Designing a minibinder for an HPr-rel-A system PqqD family peptide chaperone

This site on the chaperone, from unclassified Comamonadaceae, poses a mixed chemical problem. A strand edge offers backbone hydrogen bonds, while the surrounding surface sets aromatic rings among acidic and polar side chains. A binder must cover the rings without stranding the polar groups.

Target sequence: MTVLAELRYRVRPVCRLQWEFWNDEYVVFEEASGQTHQLDPLHAFVLQLLSEEAQTSSAVLQAVSEPQFAPDVLHLKAQLKTIFTEFEAAGLLESVAP

Starting binder, 90 residues: EIFVSELIVYGPKGKPLKGKLFIYIFDDKPKVVELIINGEKYEFKNISEEKVLKKFGKSMLEFLEKNPDKMEKAVKYYPDLVEELKKLVE

This is the structural model for those sequences.
Amino acid sequence: MTVLAELRYRVRPVCRLQWEFWNDEYVVFEEASGQTHQLDPLHAFVLQLLSEEAQTSSAVLQAVSEPQFAPDVLHLKAQLKTIFTEFEAAGLLESVAP
Amino acid sequence: EIFVSELIVYGPKGKPLKGKLFIYIFDDKPKVVELIINGEKYEFKNISEEKVLKKFGKSMLEFLEKNPDKMEKAVKYYPDLVEELKKLVE
Repeated sequence: MTVLAELRYRVRPVCRLQWEFWNDEYVVFEEASGQTHQLDPLHAFVLQLLSEEAQTSSAVLQAVSEPQFAPDVLHLKAQLKTIFTEFEAAGLLESVAP
Repeated sequence: EIFVSELIVYGPKGKPLKGKLFIYIFDDKPKVVELIINGEKYEFKNISEEKVLKKFGKSMLEFLEKNPDKMEKAVKYYPDLVEELKKLVE
């Protein structure tokens, strides 16, 4: 039986990120577009995960479901879908074929 | 005052906010960062460490040098921009 591979996402390799911690917020300058992104801790965690390697949405959900981001686990899935959409719209993410 | 970049602010709820990011320099040190959203100013009163602002400024200067059309627009608003960015990143 062949298991269908889940789609993976990653920060696009052209997107070089300069990470700073600034006034208690994460601030990221993206060099290809010249845009600056100010991120809360959840957005920052997700973007950092996807900048390190391609991940399935399931893997990201598991990672953020661990203790410090999960006061309301039922809403995390919807939040991640929103975050992925936001990062795709900003040109930061790409999908990667298995 | 130094133009730095277009800014997108992400949060736990709602659509991202879009604005502009400026750094102000007083006495040769960056001390005030300003976010402008929908014409309203928001100040980051706790200035980040000088080395953080210098690294950020270096990235901005490199971006502008690689994008002449954006450099021309920025210099139109801030004629001393390149000199001040170079001073910031020293």

Every structure here, like every gain or loss in binding, is a computational estimate rather than a measurement. Each mutant is built on and compared with the parent, the leading design at that point. Residues belong to the binder unless marked as the target's.

1. Q: S5 hydrogen bonds to target T36, P16 meets target E86, L21 touches target W22 and T36, and F56 covers target W22, V27, F29 and T36. How does predicted affinity change with S5R, P16A, L21P and F56Y? A: It falls sharply, and the parent stays. The mutant cannot be placed reliably, so its contacts are unknown. Proline lacks a backbone NH and may disrupt the second strand.

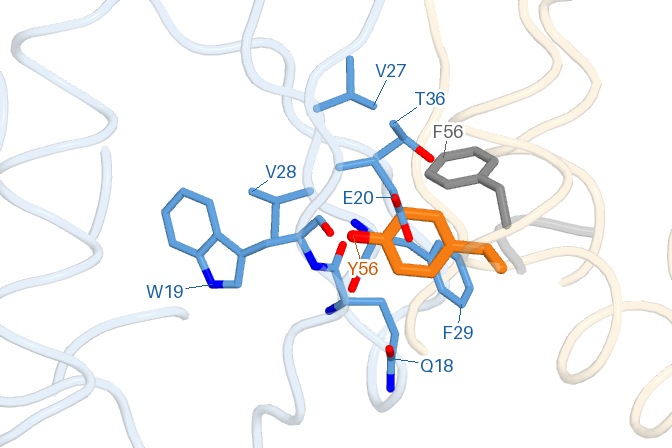
F56Y (old side chain gray, new orange), overlaid on the parent's pose, near target V27, F29 and T36 (blue). Only one of the repeated predictions is pictured each time, with dashes for its possible hydrogen bonds; the text follows the consensus of the predictions, so the two can differ.

2. Q: S5 bonds to target T36, V33 and L53 touch target W22, and F44 meets target Q38. Is predicted binding worse after S5D, V33L, F44Y and L53Y? A: Yes, it is worse, and the binding geometry is uncertain. Larger side chains may crowd the tryptophan, or aspartate may be a poor stand-in for serine's hydroxyl.

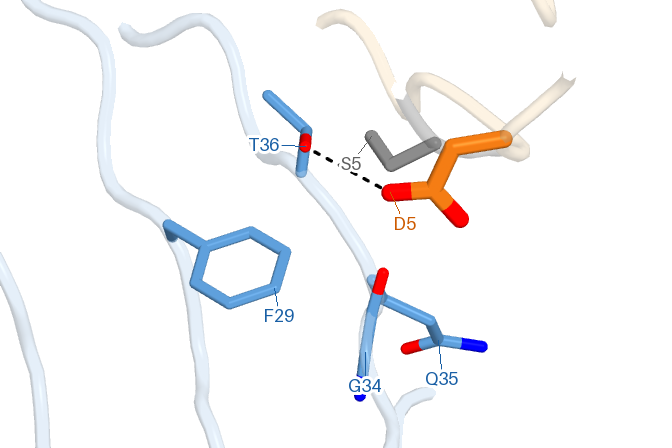
S5D beside target G34, Q35 and T36.

3. Q: Strand residue N46 grazes target N23. In the helix, V52 meets target E20, G57 has no lasting contact, and F63 lies against target F29, S33 and G34. Are N46V, V52S, G57L and F63Y a predicted help or hindrance? A: A large help, and this mutant becomes the parent. S52 hydrogen bonds to target E20 and W22. Y63 keeps the ring contacts, reaches target E31 and bonds to the backbone of target S33. V46 and L57 add no contacts, and K55 loses its salt bridge to target E20. The new hydroxyls plausibly help by pairing with polar groups, though neither is tested alone.

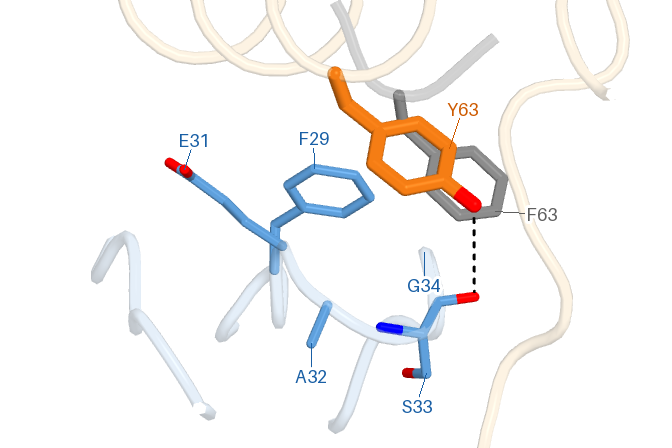
F63Y among target F29, E31, S33 and G34.

4. Q: In the first strand, L7 touches target T36 and I8 pairs with the backbone of target T36 and Q38. Y10 bonds to target H37 and Q38 and nestles against target L39, H43, E86 and F87. Y63 bonds to target S33. Should I expect L7F, I8M, Y10F and Y63W to boost binding? A: No, expect a steep decline, with no dependable pose. Both tyrosine replacements keep a ring but lose the hydroxyl, so aromatic character alone may be insufficient.

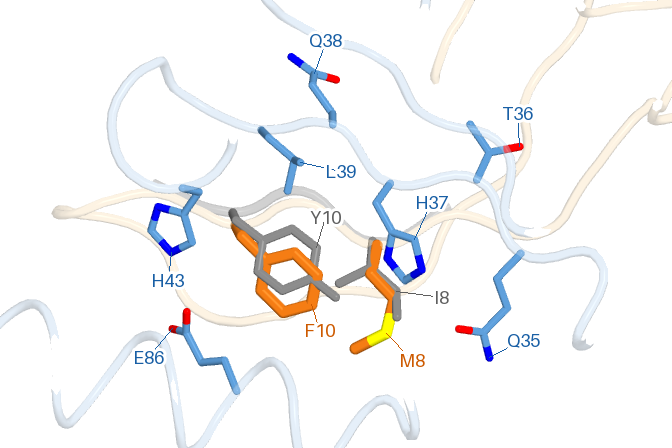
Y10F and I8M near target T36, H37, Q38 and H43.

5. Q: I8 pairs with the target strand, Y10 sits by target H37 and F87, V32 touches target W22, and S48 only skims it. Judge I8E, Y10A, V32L and S48A: does predicted binding drop? A: Yes, heavily, and the placement is unreliable. Alanine would leave most of the tyrosine's space empty, a likely cost.

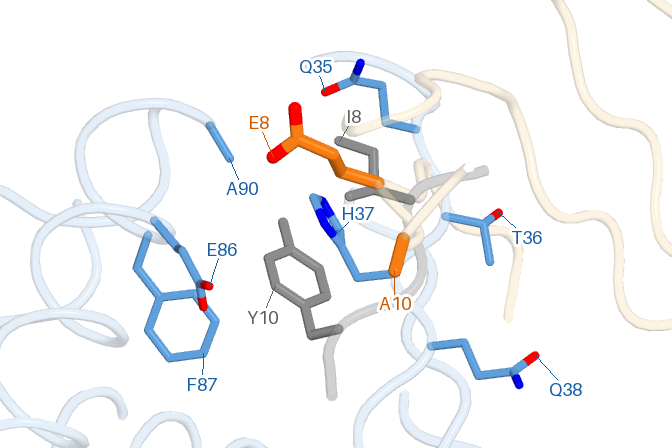
Y10A and I8E, overlaid on the parent's pose, near target H37, Q38 and F87.

6. Q: V9 meets target Q38, E49 touches target W22, S52 bonds to target E20 and W22, and K55 brushes target Q18, W19 and E20. Describe the change in predicted affinity from V9M, E49R, S52D and K55L. A: It falls a long way. M9 keeps its contact, but R49 lets go, L55 only grazes target Q18, and D52 loses serine's hydrogen bonds. Adding an acid and removing a lysine beside target E20 probably creates repulsion.

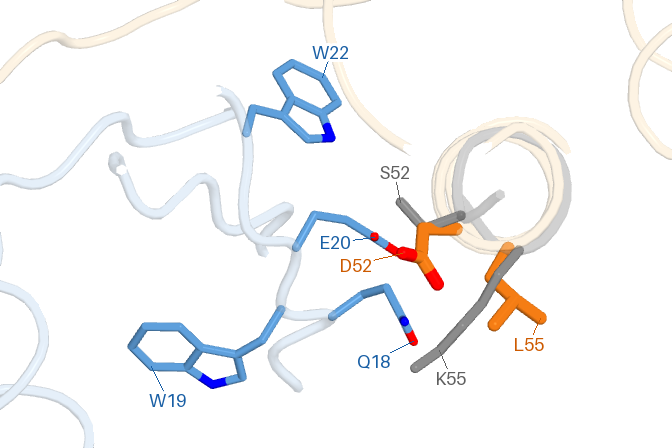
S52D and K55L near target Q18, E20 and W22.

7. Q: E6 pairs with the backbone of target T36, and loop residue I47 touches target W22. Y10 and Y63 bond to target H37 and S33, respectively. Is predicted binding worse after E6Q, Y10K, I47V and Y63F? A: Yes, much worse, and no trustworthy complex emerges. Although target E86 is nearby, a flexible lysine probably cannot replace the broad face of Y10.

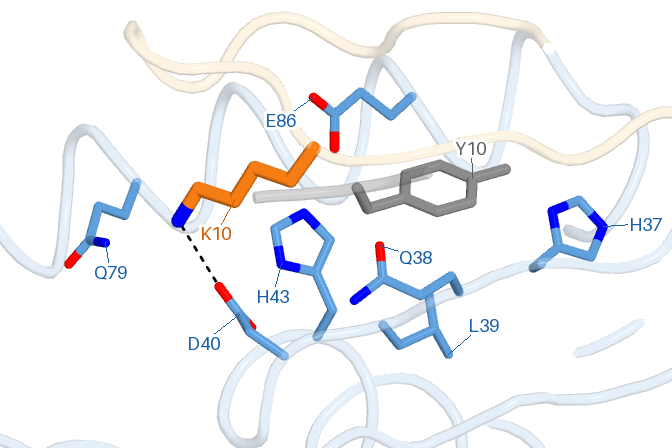
Y10K near target H37, H43 and E86.

8. Q: E6 pairs with target T36, K55 skims target E20, S59 meets target Q18, and Y63 lies against target F29 and S33. What is your verdict on E6T, K55N, S59T and Y63L? A: A major predicted hindrance, with the pose left in doubt. Leucine offers neither ring nor hydroxyl, and β-branched threonine may suit the helix poorly.

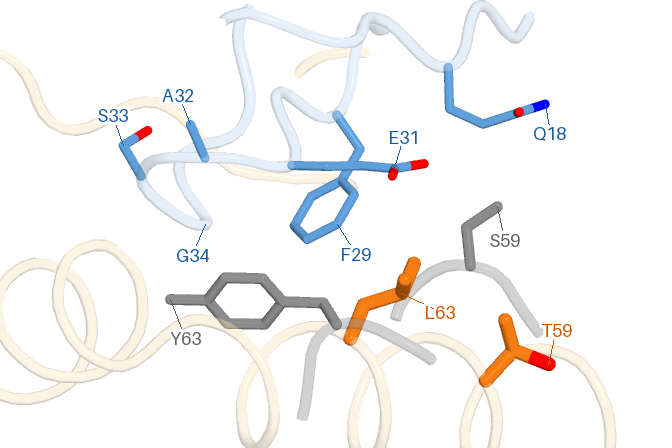
Y63L and S59T, overlaid on the parent's pose, near target Q18, F29 and S33.

9. Q: I8 pairs with target T36 and Q38, G11 brushes target D40 and H43, K55 skims target E20, and F56 covers target E20, W22 and F29. Should I expect a boost from I8V, G11S, K55R and F56Q? A: No, expect a large decline. V8 and S11 preserve their contacts, and R55 forms a salt bridge with target E20. Q56 still reaches target W22 and F29, but V32, I47 and S52 lose their hold on the tryptophan. Losing a ring among aromatic neighbours may cost more than the salt bridge repays.

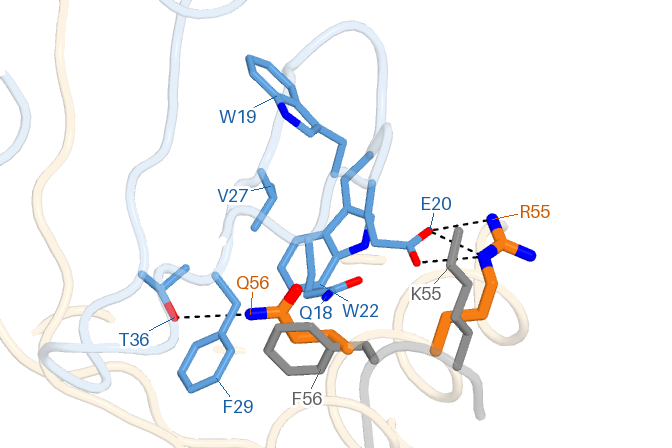
F56Q and K55R near target E20, W22 and F29.

10. Q: Y10 bonds to target H37, K45 forms a salt bridge with target E25, E49 touches target W22, and Y63 bonds to target S33. Does predicted binding drop with Y10Q, K45H, E49R and Y63K? A: Yes, steeply, and the model settles on no clear arrangement. Glutamine and lysine can hydrogen bond but lack the tyrosines' rings, and histidine probably forfeits the salt bridge.

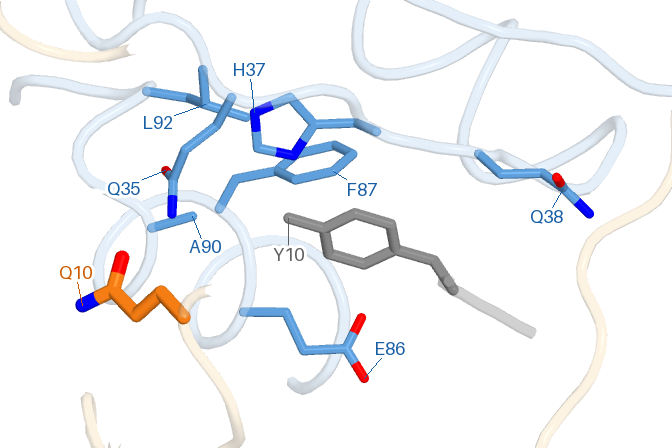
Y10Q, overlaid on the parent's pose, near target H37, E86 and F87.

11. Q: S5 bonds to target T36, P12 grazes target D40, I47 touches target W22, and Y63 bonds to the backbone of target S33. What do S5G, P12T, I47T and Y63F do to predicted affinity? A: It falls. G5 and T12 make no lasting contact, and T47 only brushes target N23. F63 still rests against target F29, S33 and G34 but cannot make the hydrogen bond. The missing hydroxyls at 5 and 63 may share the blame with weaker contact at target W22.

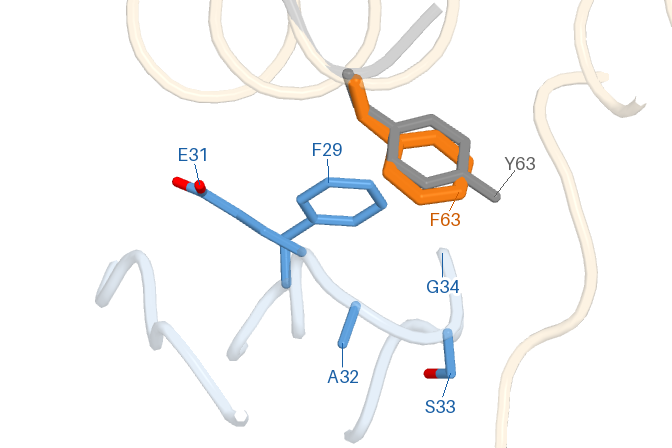
Y63F beside target F29, S33 and G34.

12. Q: E6 pairs with target T36, Y10 sits by target H37 and F87, E49 meets target W22, and Y63 bonds to target S33. Is predicted binding worse after E6Q, Y10N, E49Y and Y63F? A: Yes, far worse, without a credible pose. Every mutant replacing Y10 has fared this way, suggesting that both ring and hydroxyl matter, although other substitutions always come along.

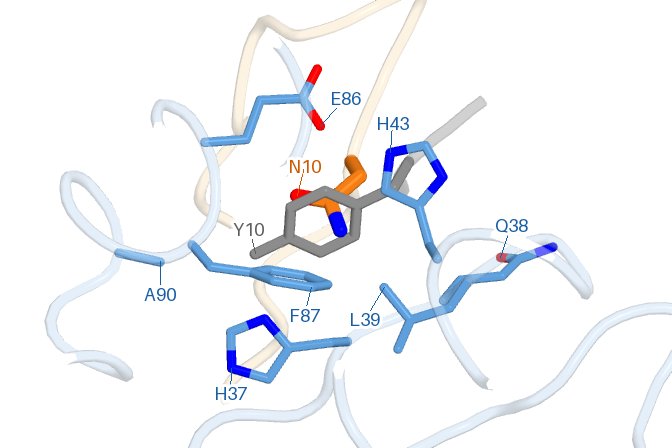
Y10N near target H37, L39, H43 and F87.

13. Q: Strand residues L17 and Y42 have no regular target partner, V32 touches target W22, and helix residue S59 meets target Q18. Are L17K, V32A, Y42H and S59A a predicted help or hindrance? A: A help, and this mutant becomes the parent. A59 touches target Q18, F29 and E31, while K17, A32 and H42 stay clear. L21 and V33 take up contact with target W22 as I47 leaves it, and E6 loses its backbone bond. Small, helix-favouring alanine may let the helix sit closer.

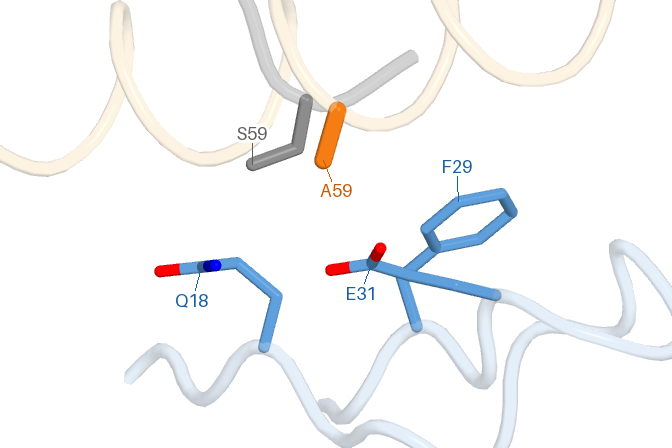
S59A beside target Q18, F29 and E31.

14. Q: L7 touches target T36, and I8 meets target Q35 while pairing with the strand. L53 touches target W22 and bonds through its backbone to target E20. A59 meets target Q18, F29 and E31. Should I expect L7Y, I8Q, L53H and A59V to boost binding? A: No, expect a sharp decline. Y7 gains a hydrogen bond to target Q38, but Q8 loses target Q35, H53 the bond to target E20, and V59 target E31. Like threonine, valine may be too branched for position 59.

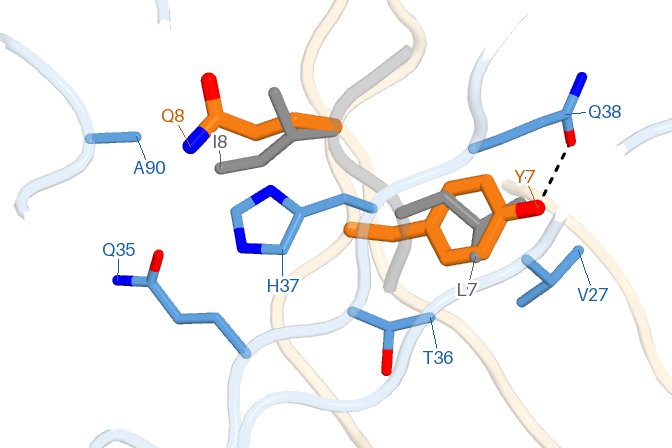
I8Q and L7Y near target Q35, T36 and Q38.

15. Q: L7 touches target T36, F44 now stays clear, L53 engages target E20 and W22, and M60 rests against target F29. Judge L7F, F44W, L53V and M60Q: does predicted binding drop? A: Yes, greatly. F7 adds target V27 and Q38, Q60 bonds to target T36, and W44 stays clear. Meanwhile S5 loses its bond to target T36, and V53 its bond to target E20. Mixed contact changes leave so large a drop unexplained.

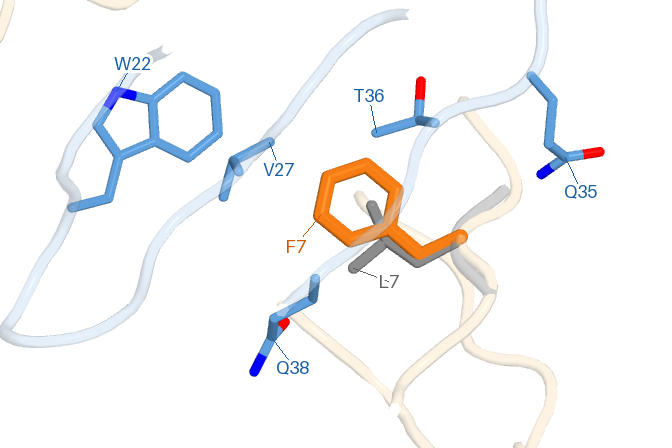
L7F near target V27, T36 and Q38.

16. Q: L7 touches target T36, G11 skims target D40 and H43, P16 meets target E86, and Y63 covers target F29, S33 and G34. Describe the predicted effect of L7H, G11Q, P16Y and Y63S. A: Affinity falls markedly. H7 bonds to target T36 and Q38, Q11 remains peripheral, and Y16 keeps target E86. S63 retains target F29 and bonds to the backbone of target E31, but abandons target S33 and G34. A short hydroxyl side chain apparently cannot match tyrosine's reach.

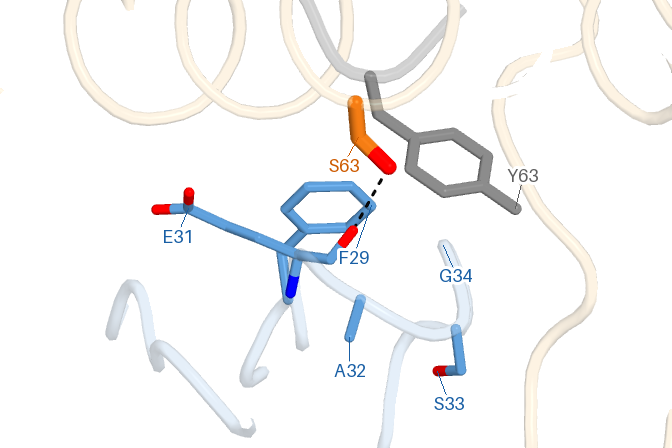
Y63S near target F29, E31, S33 and G34.

17. Q: Strand residue I25, loop residue E50 and helix residues L64 and E65 all lack lasting target contacts. Is predicted binding worse after I25S, E50S, L64I and E65K? A: No, it is better, and this mutant becomes the parent. Of the new residues, only S50 reaches the target, grazing its E20. Elsewhere, S5 bonds to the backbone of target G34 and E6's backbone bonds to target Q35 and T36, while A59 loses target Q18. Less negative charge may suit this acidic surface, but the substituted residues' contacts do not explain the gain.

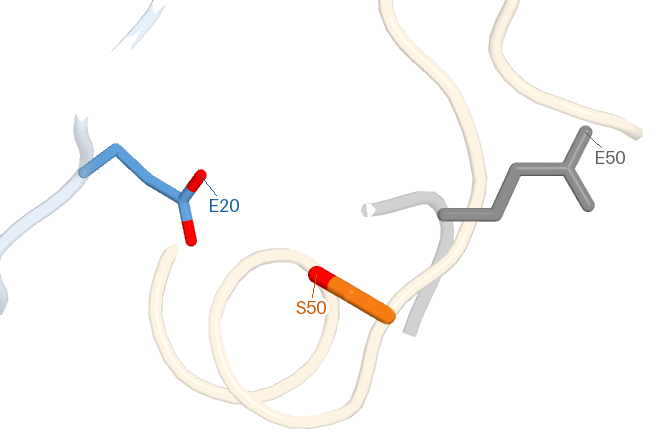
E50S near target E20.

The best design is mutant 17, which carries forward the substitutions of mutants 3 and 13. It has a confidently modelled interface and is predicted to bind far better than the starting binder.

Final sequence: EIFVSELIVYGPKGKPKKGKLFIYSFDDKPKAVELIINGEKHEFKVISESKSLKKFLKAMLEYIKKNPDKMEKAVKYYPDLVEELKKLVE

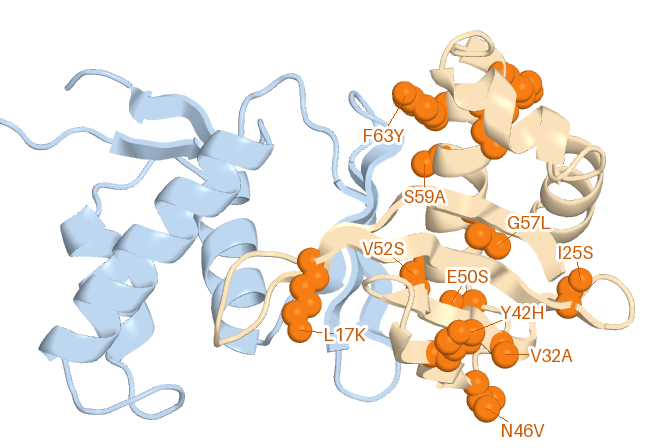
The final complex, with the target pale blue, the binder pale orange and side chains changed from the start as orange spheres.

What does this target want? The predictions favor a binder strand, residues 5 to 10, paired with target G34 to Q38. It carries a small hydroxyl at 5, aliphatic residues at 7 to 9, and tyrosine at 10 against target H37, L39, H43, E86 and F87. Along the helix they favor serine at 52 and leucine at 53 beside target E20, and phenylalanine at 56 between target W22 and F29. Alanine at 59, methionine at 60 and tyrosine at 63 surround target F29, with the tyrosine also bonding to the backbone of target S33. L21, V33 and I47 give target W22 nonpolar cover.

The predictions weigh against replacing Y10, F56 or Y63, and against a ring at 7, an acid at 52 or β-branching at 59. Since substitutions always come in groups, each preference is an inference rather than an isolated effect.